How can antibody loops grip a surface where exposed strand backbone, hydrophobic side chains and positive charges lie close together? Polar groups that give up water need new partners, while nonpolar groups need a close fit. The target here is a (2Fe-2S) ferredoxin domain-containing protein from Anaerotruncus, and the binder is an antibody Fv. All structures and binding outcomes are computed predictions, not laboratory measurements.

Target sequence: MKVLICIGSACHVNGSYRVRERFAELVRQNHLEDRVQLGSSICLGHCDQGVSIQVDGRLITGVTPENAESVFENHILKEAG

Starting Fv: VH: DVQLQESGPSLVKPSQTLSLTCSVTGDSISSNYWSWIRKFPGNRLEYMGYVSYNGYTEYNPSLKSRISITRDTSKNQYYLDLNSVTTEDTATYYCANGDLQYWGQGTLVTVSA VL: DIVLTQSPATLSVTPGNSVSLSCRASQSIFSDLHWYQQKSHESPRLLIKFASERLSGIPSRFSGSGSGTDFTLSINSVETEDFGMYFCQQSDPPIFTFGGGTKLEIK

Modelled complex:
Amino acid sequence: MKVLICIGSACHVNGSYRVRERFAELVRQNHLEDRVQLGSSICLGHCDQGVSIQVDGRLITGVTPENAESVFENHILKEAG
Amino acid sequence: DVQLQESGPSLVKPSQTLSLTCSVTGDSISSNYWSWIRKFPGNRLEYMGYVSYNGYTEYNPSLKSRISITRDTSKNQYYLDLNSVTTEDTATYYCANGDLQYWGQGTLVTVSA
Amino acid sequence: DIVLTQSPATLSVTPGNSVSLSCRASQSIFSDLHWYQQKSHESPRLLIKFASERLSGIPSRFSGSGSGTDFTLSINSVETEDFGMYFCQQSDPPIFTFGGGTKLEIK
Repeated sequence: MKVLICIGSACHVNGSYRVRERFAELVRQNHLEDRVQLGSSICLGHCDQGVSIQVDGRLITGVTPENAESVFENHILKEAG
Repeated sequence: DVQLQESGPSLVKPSQTLSLTCSVTGDSISSNYWSWIRKFPGNRLEYMGYVSYNGYTEYNPSLKSRISITRDTSKNQYYLDLNSVTTEDTATYYCANGDLQYWGQGTLVTVSA
Repeated sequence: DIVLTQSPATLSVTPGNSVSLSCRASQSIFSDLHWYQQKSHESPRLLIKFASERLSGIPSRFSGSGSGTDFTLSINSVETEDFGMYFCQQSDPPIFTFGGGTKLEIK
């Protein structure tokens, strides 16, 4: 499973680095290092409403540091696990 | 297919501004990120910066005081201005899309008196 | 900020043999590492994105591996058309950087 977090300047203002760090912690805590690969991208057109991410190419918008754990559980943990 | 083409002068005098144009076909510049990269003699590549779909820019800190990347969506073009050039700015200049998959052919710019 | 160190600087190989090119990052970049080929008088050509994803149209003899700080581009059974420069590039913030390149040449 490949998870790409938008790191463009608009997403940076919305906390993209904090989202990526939280996902890295959650991958480690759930022992998913072998199954989830974190990476970064420059996102197209959806960073004004929060951080955009892609999970195996599927776009998810509106991610924040505050909802990152819920997003991880619903879209990454359940599908990886 | 996305195609990019650089244009501008091949010779610039020291202390002048290097100005280049990238013409884009096959995609709208308002829907993507657009980059400038240069290759020095000796095969060293340097990422210079980008302009985003909404006009926001990020620049390499080493160039931040001298560089400007702008765009004209009506012409589907974006631009590089590099101020106060020296002979060390002699390089082949490339335009490319944001993920650096599609590149222009490159244009050699020589900075010489 | 993020330094990519490519090794070796030059790699001489007889066509038909296999080679591995190394790219090492000065800090973890997760899988944000991309590989390019550049032949004389051509623009860089993206081969591998995100460490291991080969682009459409790239021959299967090219493969990439690694994560974190250590990355490898492998070319199985090198062909004469493969000679040229190879660059790694990272896409982790704040800005993209390139490695110094590996020249692949005929032995």

H: and L: mark heavy- and light-chain residues, numbered sequentially along each chain; unprefixed residues belong to the target. Each variant is compared with the parent sequence, the best design so far. The starting Fv has no reliably modelled binding position.

## Variant 1

Q: Up, down, or flat: predicted binding after L:S52N?

A: Up. The new CDR-L2 amide only grazes K2 and Q37, too little contact to explain the gain. The mutation is carried forward.

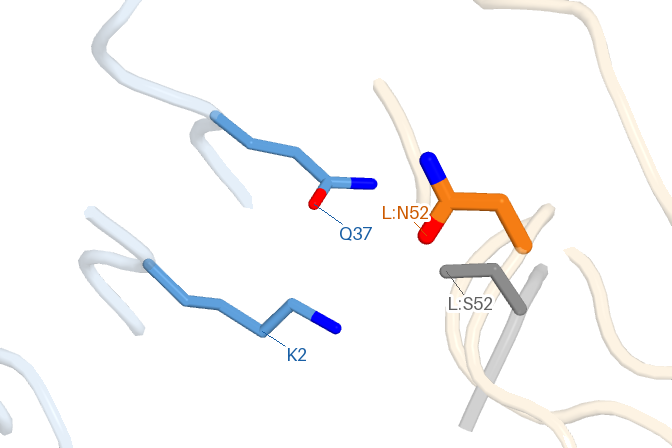
L:S52N near K2 and Q37, with old side chains gray, new ones orange and target residues blue. Only one of the repeated predictions is pictured each time, with dashes for its possible hydrogen bonds; the text goes by what most predictions agree on, which may be fewer bonds.

## Variant 2

Q: Is L:F50W likely to hurt the modelled interaction?

A: No, it should help. In CDR-L2, phenylalanine lies against K2 and L4. Tryptophan covers L4 and S41, keeps the hydrogen bond from its own backbone to Q37, and adds one to the S40 backbone. Its ring NH, which phenylalanine lacks, plausibly suits this exposed strand. Elsewhere, H:Y33 reaches G8 and H:Y50 reaches I42, while H:Y53 leaves G45. The mutation is kept.

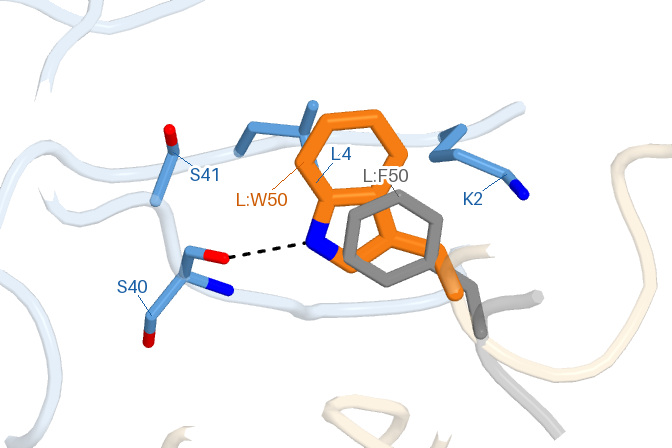
L:F50W with K2, L4, S40 and S41.

## Variant 3

Q: With H:Y33K + H:Y50H, would the model have the binder holding on more firmly?

A: No, far less firmly, and no dependable pose remains. H:Y33 in CDR-H1 had covered G8, I42 and C43 and bonded to the S9 backbone; H:Y50 in CDR-H2 had rested on I42. A charge beside hydrophobic I42 may be costly, but the mutations cannot be judged separately. Both are dropped.

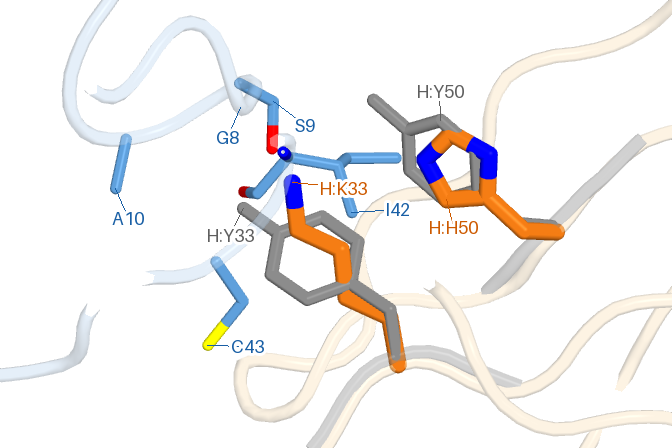
H:Y33K + H:Y50H laid onto the parent's pose, near G8, S9, I42 and C43.

## Variant 4

Q: Does predicted binding rise, fall or hold after L:F30K?

A: It falls sharply, and the model cannot place the binder with confidence. The CDR-L1 phenylalanine had nestled against R20 and L38. Lysine probably offers L38 a poorer surface while setting a positive charge beside R20. The parent sequence stands.

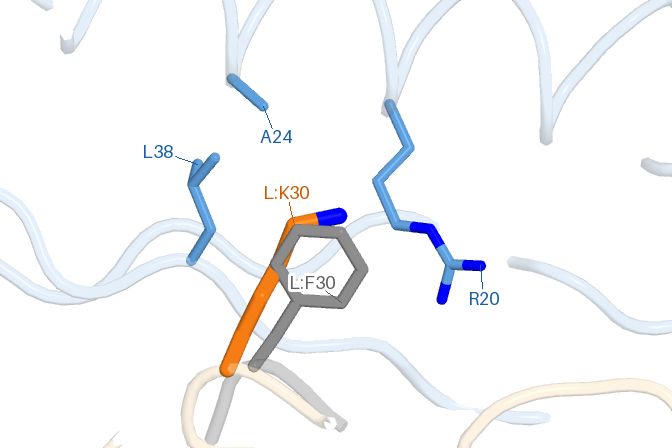
L:F30K laid onto the parent's pose, beside R20, A24 and L38.

## Variant 5

Q: Would you expect H:Y33N + L:S91N to harm the interaction?

A: No, the pair is predicted to help. H:N33 gives up the tyrosine's G8 and S9 contacts, stays against I42 and hydrogen-bonds to the C43 backbone, while H:Y53 settles onto L44 and G45. In CDR-L3, L:N91 brushes I7 and S40 just as serine did. The visible changes favor a heavy-chain explanation, though neither mutation is isolated. Both are kept.

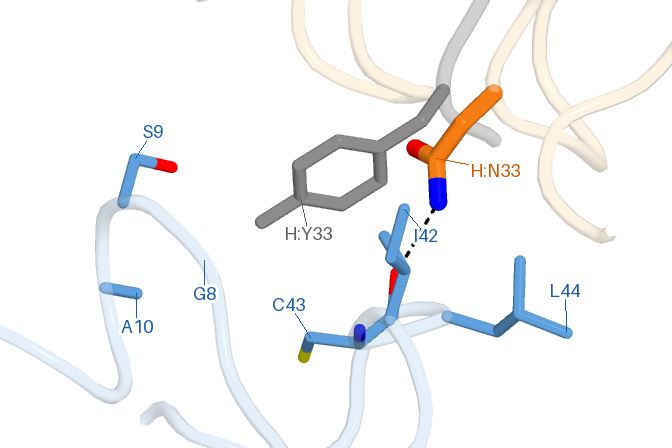
H:Y33N with G8, S9, I42, C43 and L44.

## Variant 6

Q: Would H:Y56W + H:G98N + L:D32F tighten the predicted grip?

A: No, it loosens greatly, leaving no trustworthy pose. H:Y56 had touched S9, and H:G98 in CDR-H3 had skimmed I42. L:D32 in CDR-L1 had formed a salt bridge with R20 and hydrogen bonds to the S40 side chain and backbone. Phenylalanine's ring can supply none of these bonds, making it the likeliest, though unproven, cause. All are discarded.

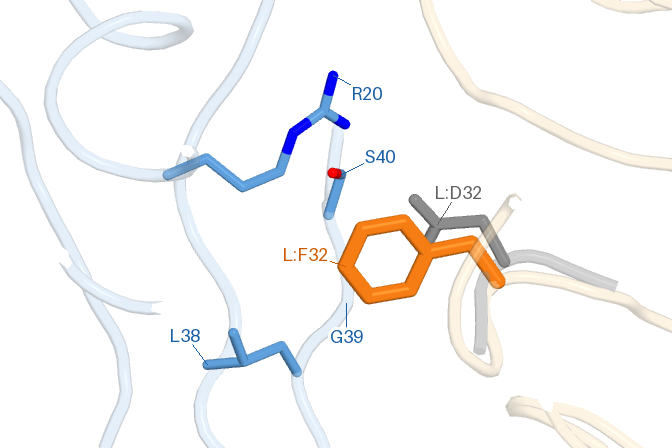
L:D32F laid onto the parent's pose, near R20, L38, G39 and S40.

## Variant 7

Q: Up, down, or flat: computed binding after L:D92N + L:P94I?

A: Flat. In CDR-L3, L:N92 replaces a salt bridge to R20 with a hydrogen bond, and L:I94 reaches I7 and I42 where proline had no lasting contact. L:N91 gains a bond to the S40 backbone, but L:P93 leaves I7. Gains and losses may cancel. The parent sequence is unchanged.

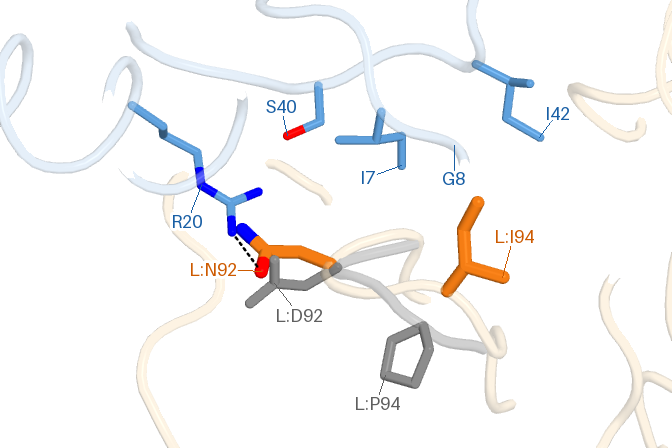
L:D92N + L:P94I with I7, R20, S40 and I42.

## Variant 8

Q: Is L:F30L likely to weaken modelled binding?

A: No, it probably stays the same. Leucine loses the ring's contact with A24 but still lies against R20 and L38. Given the lysine result, hydrophobic character seems to matter more here than aromaticity. It is not adopted.

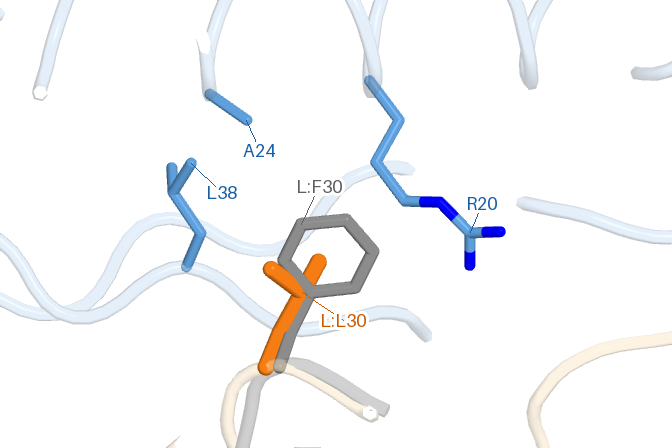
L:F30L with R20, A24 and L38.

## Variant 9

Q: With L:D92N + L:P93E + L:P94I, is the binder predicted to hold more firmly?

A: Yes, far more firmly. L:I94 again meets I7 and I42, and L:N91 bonds to the S40 backbone. L:N92 now hydrogen-bonds to R20 through its backbone as well as its side chain. Only L:P93E separates this from variant 7, so it makes the difference in this combination. Yet the glutamate merely grazes Y17, whereas proline lay on I7. Removing proline may let the loop adjust, or the negative charge may complement R20. All three are kept.

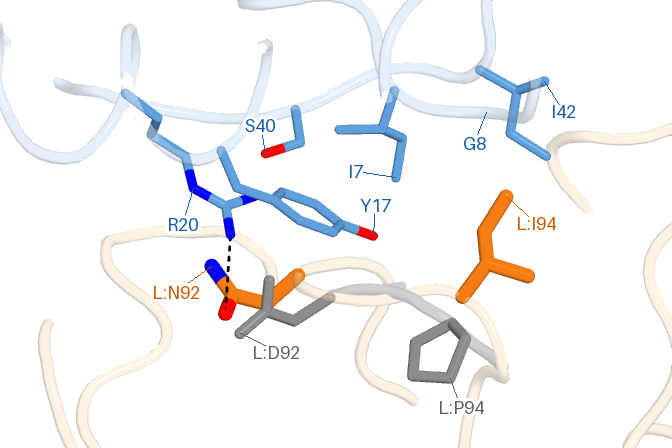
L:D92N and L:P94I with I7, Y17, R20, S40 and I42.

## Variant 10

Q: Which way does predicted binding move after H:E58D + L:F30Y + L:F96L?

A: Down. H:D58 in CDR-H2 preserves the hydrogen bonds to S9. However, L:Y30 loses L38, L:L96 in CDR-L3 hardly reaches the I42 that phenylalanine covered, and L:S31 loses its bond to Q37. Poorer hydrophobic packing is a plausible cause, with no single mutation isolated. None is kept.

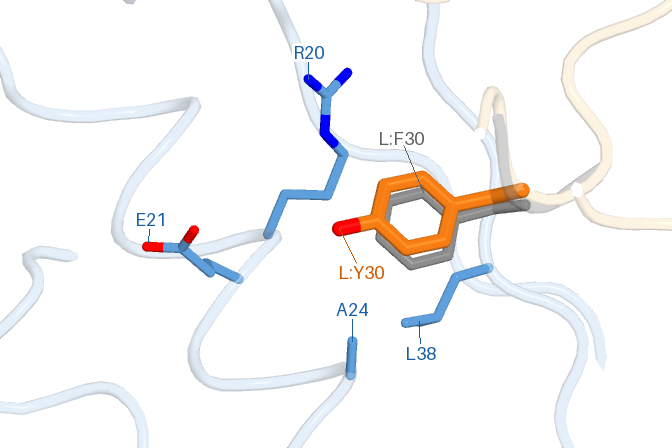
L:F30Y with R20, E21, A24 and L38.

## Variant 11

Q: Should we expect H:Y50L + L:F30L to hurt binding?

A: No, the prediction improves. H:L50 surrenders tyrosine's bond to the S9 backbone and only brushes I42, while L:L30 keeps R20 and L38 but loses A24. L:I94 shifts from I42 to G8, and the L:D32 salt bridge to R20 disappears. These contacts do not explain the gain. L:F30L was neutral in an earlier parent, which points tentatively to H:Y50L. Both are carried forward.

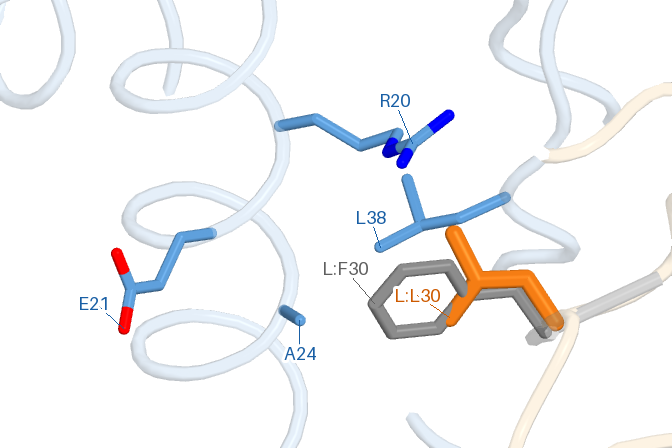
L:F30L with R20, E21, A24 and L38.

## Variant 12

Q: Would L:N91T give a firmer hold in the model?

A: No, about as firm as before. Threonine loses asparagine's hydrogen bond to the S40 backbone and sits loosely near I7 and S40. That bond appears dispensable, perhaps because L:D32 and L:W50 also engage S40. Asparagine stays.

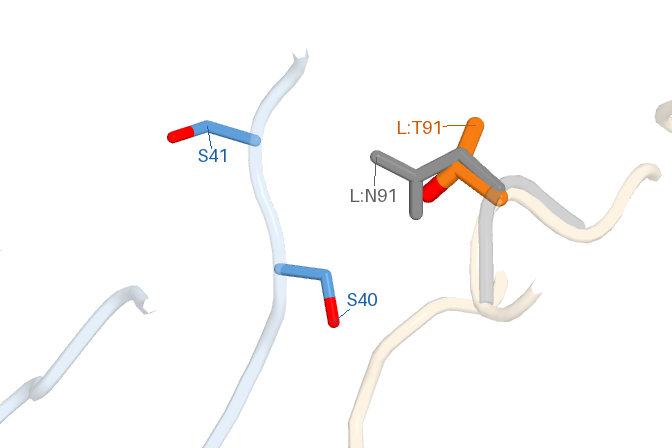
L:N91T beside S40 and S41.

## Variant 13

Q: Up, down, or flat: predicted binding after L:W50F + L:E53D?

A: Down. L:D53 in CDR-L2 retains the salt bridge to K2. L:F50 touches K2 and L4 but loses the bond to the S40 backbone, and a bond from L:S31 to the L38 backbone also goes. This fits the preference for tryptophan in variant 2, although the shorter acid may contribute. Neither is kept.

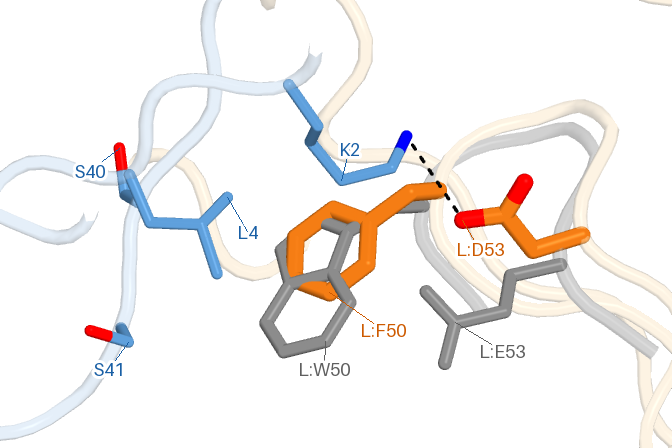
L:W50F + L:E53D with K2, L4, S40 and S41.

## Variant 14

Q: Is L:S31T likely to damage the modelled interaction?

A: No, it probably changes little. Like serine, this CDR-L1 threonine bonds to the L38 backbone through both its hydroxyl and its own backbone. It still touches Q37, although both it and L:W50 lose hydrogen bonds to that residue. Pairing with L38 may be the more important job. Serine stays.

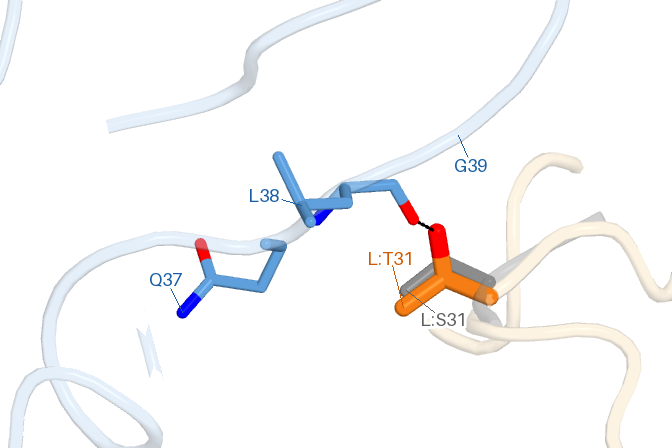
L:S31T with Q37, L38 and G39.

## Variant 15

Q: With H:Y56S, would the predicted hold be firmer?

A: No, about the same. The CDR-H2 tyrosine leans on S9, while serine makes no persistent contact, so the ring seems to add little. The parent sequence stands.

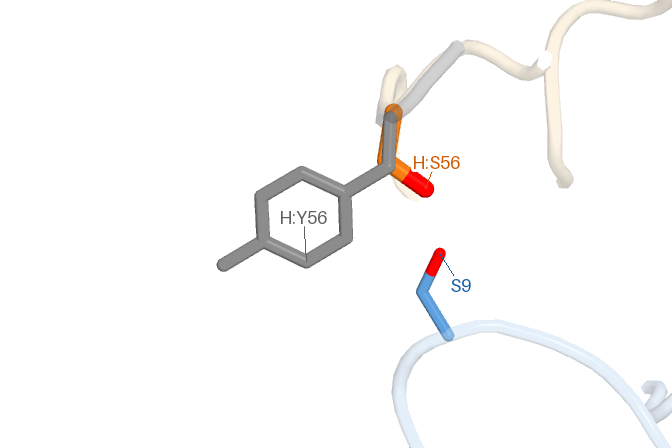
H:Y56S near S9.

## Variant 16

Q: Does computed binding rise, fall or hold after H:Y53R + H:Y56L + L:D32S?

A: It falls steeply. H:R53 touches L44 and bonds to its backbone but loses tyrosine's contacts with C43 and G45. H:L56 leaves S9, a loss tolerated in variant 15. L:S32 keeps only the bond to the S40 backbone, and neighboring L:S31 loses Q37 and its side-chain bond to L38. Disruption along this strand is a likely cause, though arginine may share the blame. All are dropped.

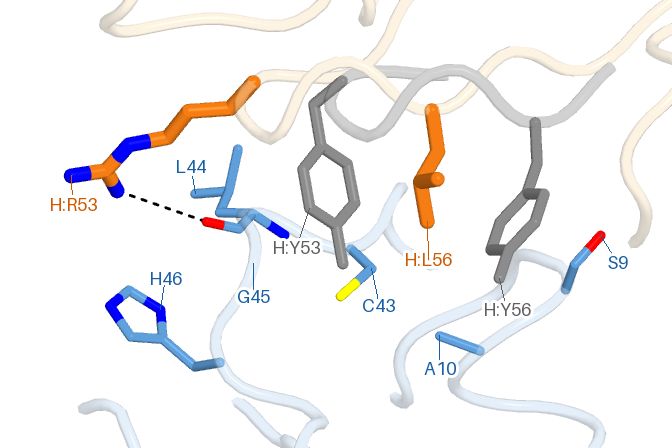
H:Y53R and H:Y56L with S9, C43, L44 and G45.

## Variant 17

Q: Would you expect H:Y53H to hurt the interaction?

A: No, predicted binding is about level. This CDR-H2 histidine loses C43 but still covers L44 and G45 and adds a bond to the G45 backbone, while L:I94 regains I42. Either ring seems to suit this loop. Tyrosine stays.

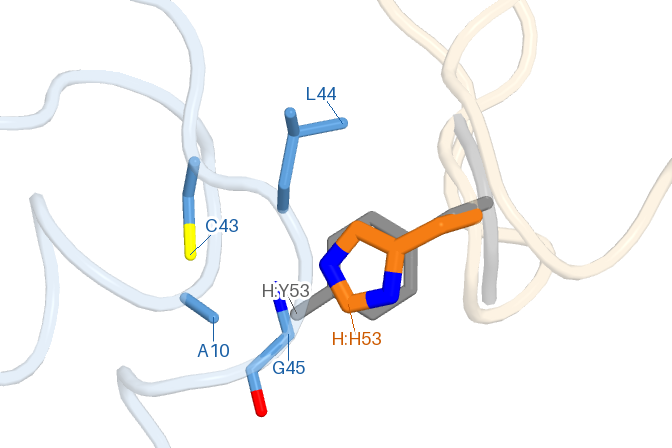
H:Y53H with A10, C43, L44 and G45.

## What the target wants

The best design is variant 11, with a confidently modelled interface and far better predicted binding than the start. It carries H:Y33N + H:Y50L + L:F30L + L:F50W + L:S52N + L:S91N + L:D92N + L:P93E + L:P94I.

Final Fv: VH: DVQLQESGPSLVKPSQTLSLTCSVTGDSISSNNWSWIRKFPGNRLEYMGLVSYNGYTEYNPSLKSRISITRDTSKNQYYLDLNSVTTEDTATYYCANGDLQYWGQGTLVTVSA VL: DIVLTQSPATLSVTPGNSVSLSCRASQSILSDLHWYQQKSHESPRLLIKWANERLSGIPSRFSGSGSGTDFTLSINSVETEDFGMYFCQQNNEIIFTFGGGTKLEIK

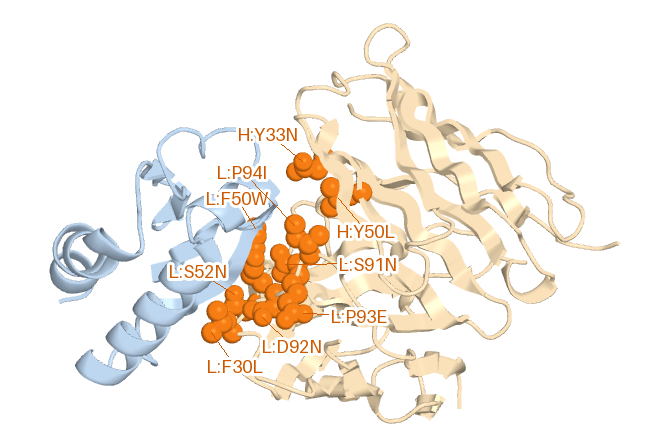
The final complex, with the target pale blue, the binder pale orange and mutated side chains as orange spheres.

The predictions favor hydrogen-bond partners along the Q37 to S40 strand: a small hydroxyl at L:31, aspartate at L:32 and tryptophan at L:50. Nearby, an acid at L:53 pairs with K2, and leucine or phenylalanine at L:30 covers L38 and R20. In CDR-L3, they favor L:N92, L:E93 and L:I94 together, engaging R20 and I7, with L:F96 against I42.

On the heavy chain, the favored design places H:N33 against I42 and the C43 backbone, a ring at H:53 over L44 and G45, an acid at H:58 beside S9, and leucine at H:50. L:91 and H:56 tolerate smaller polar residues.

The clearest thing to avoid is lysine at L:30. On evidence from combined mutations only, the predictions also discourage replacing L:D32, shrinking L:F96, or putting positive charge at H:33 or H:53.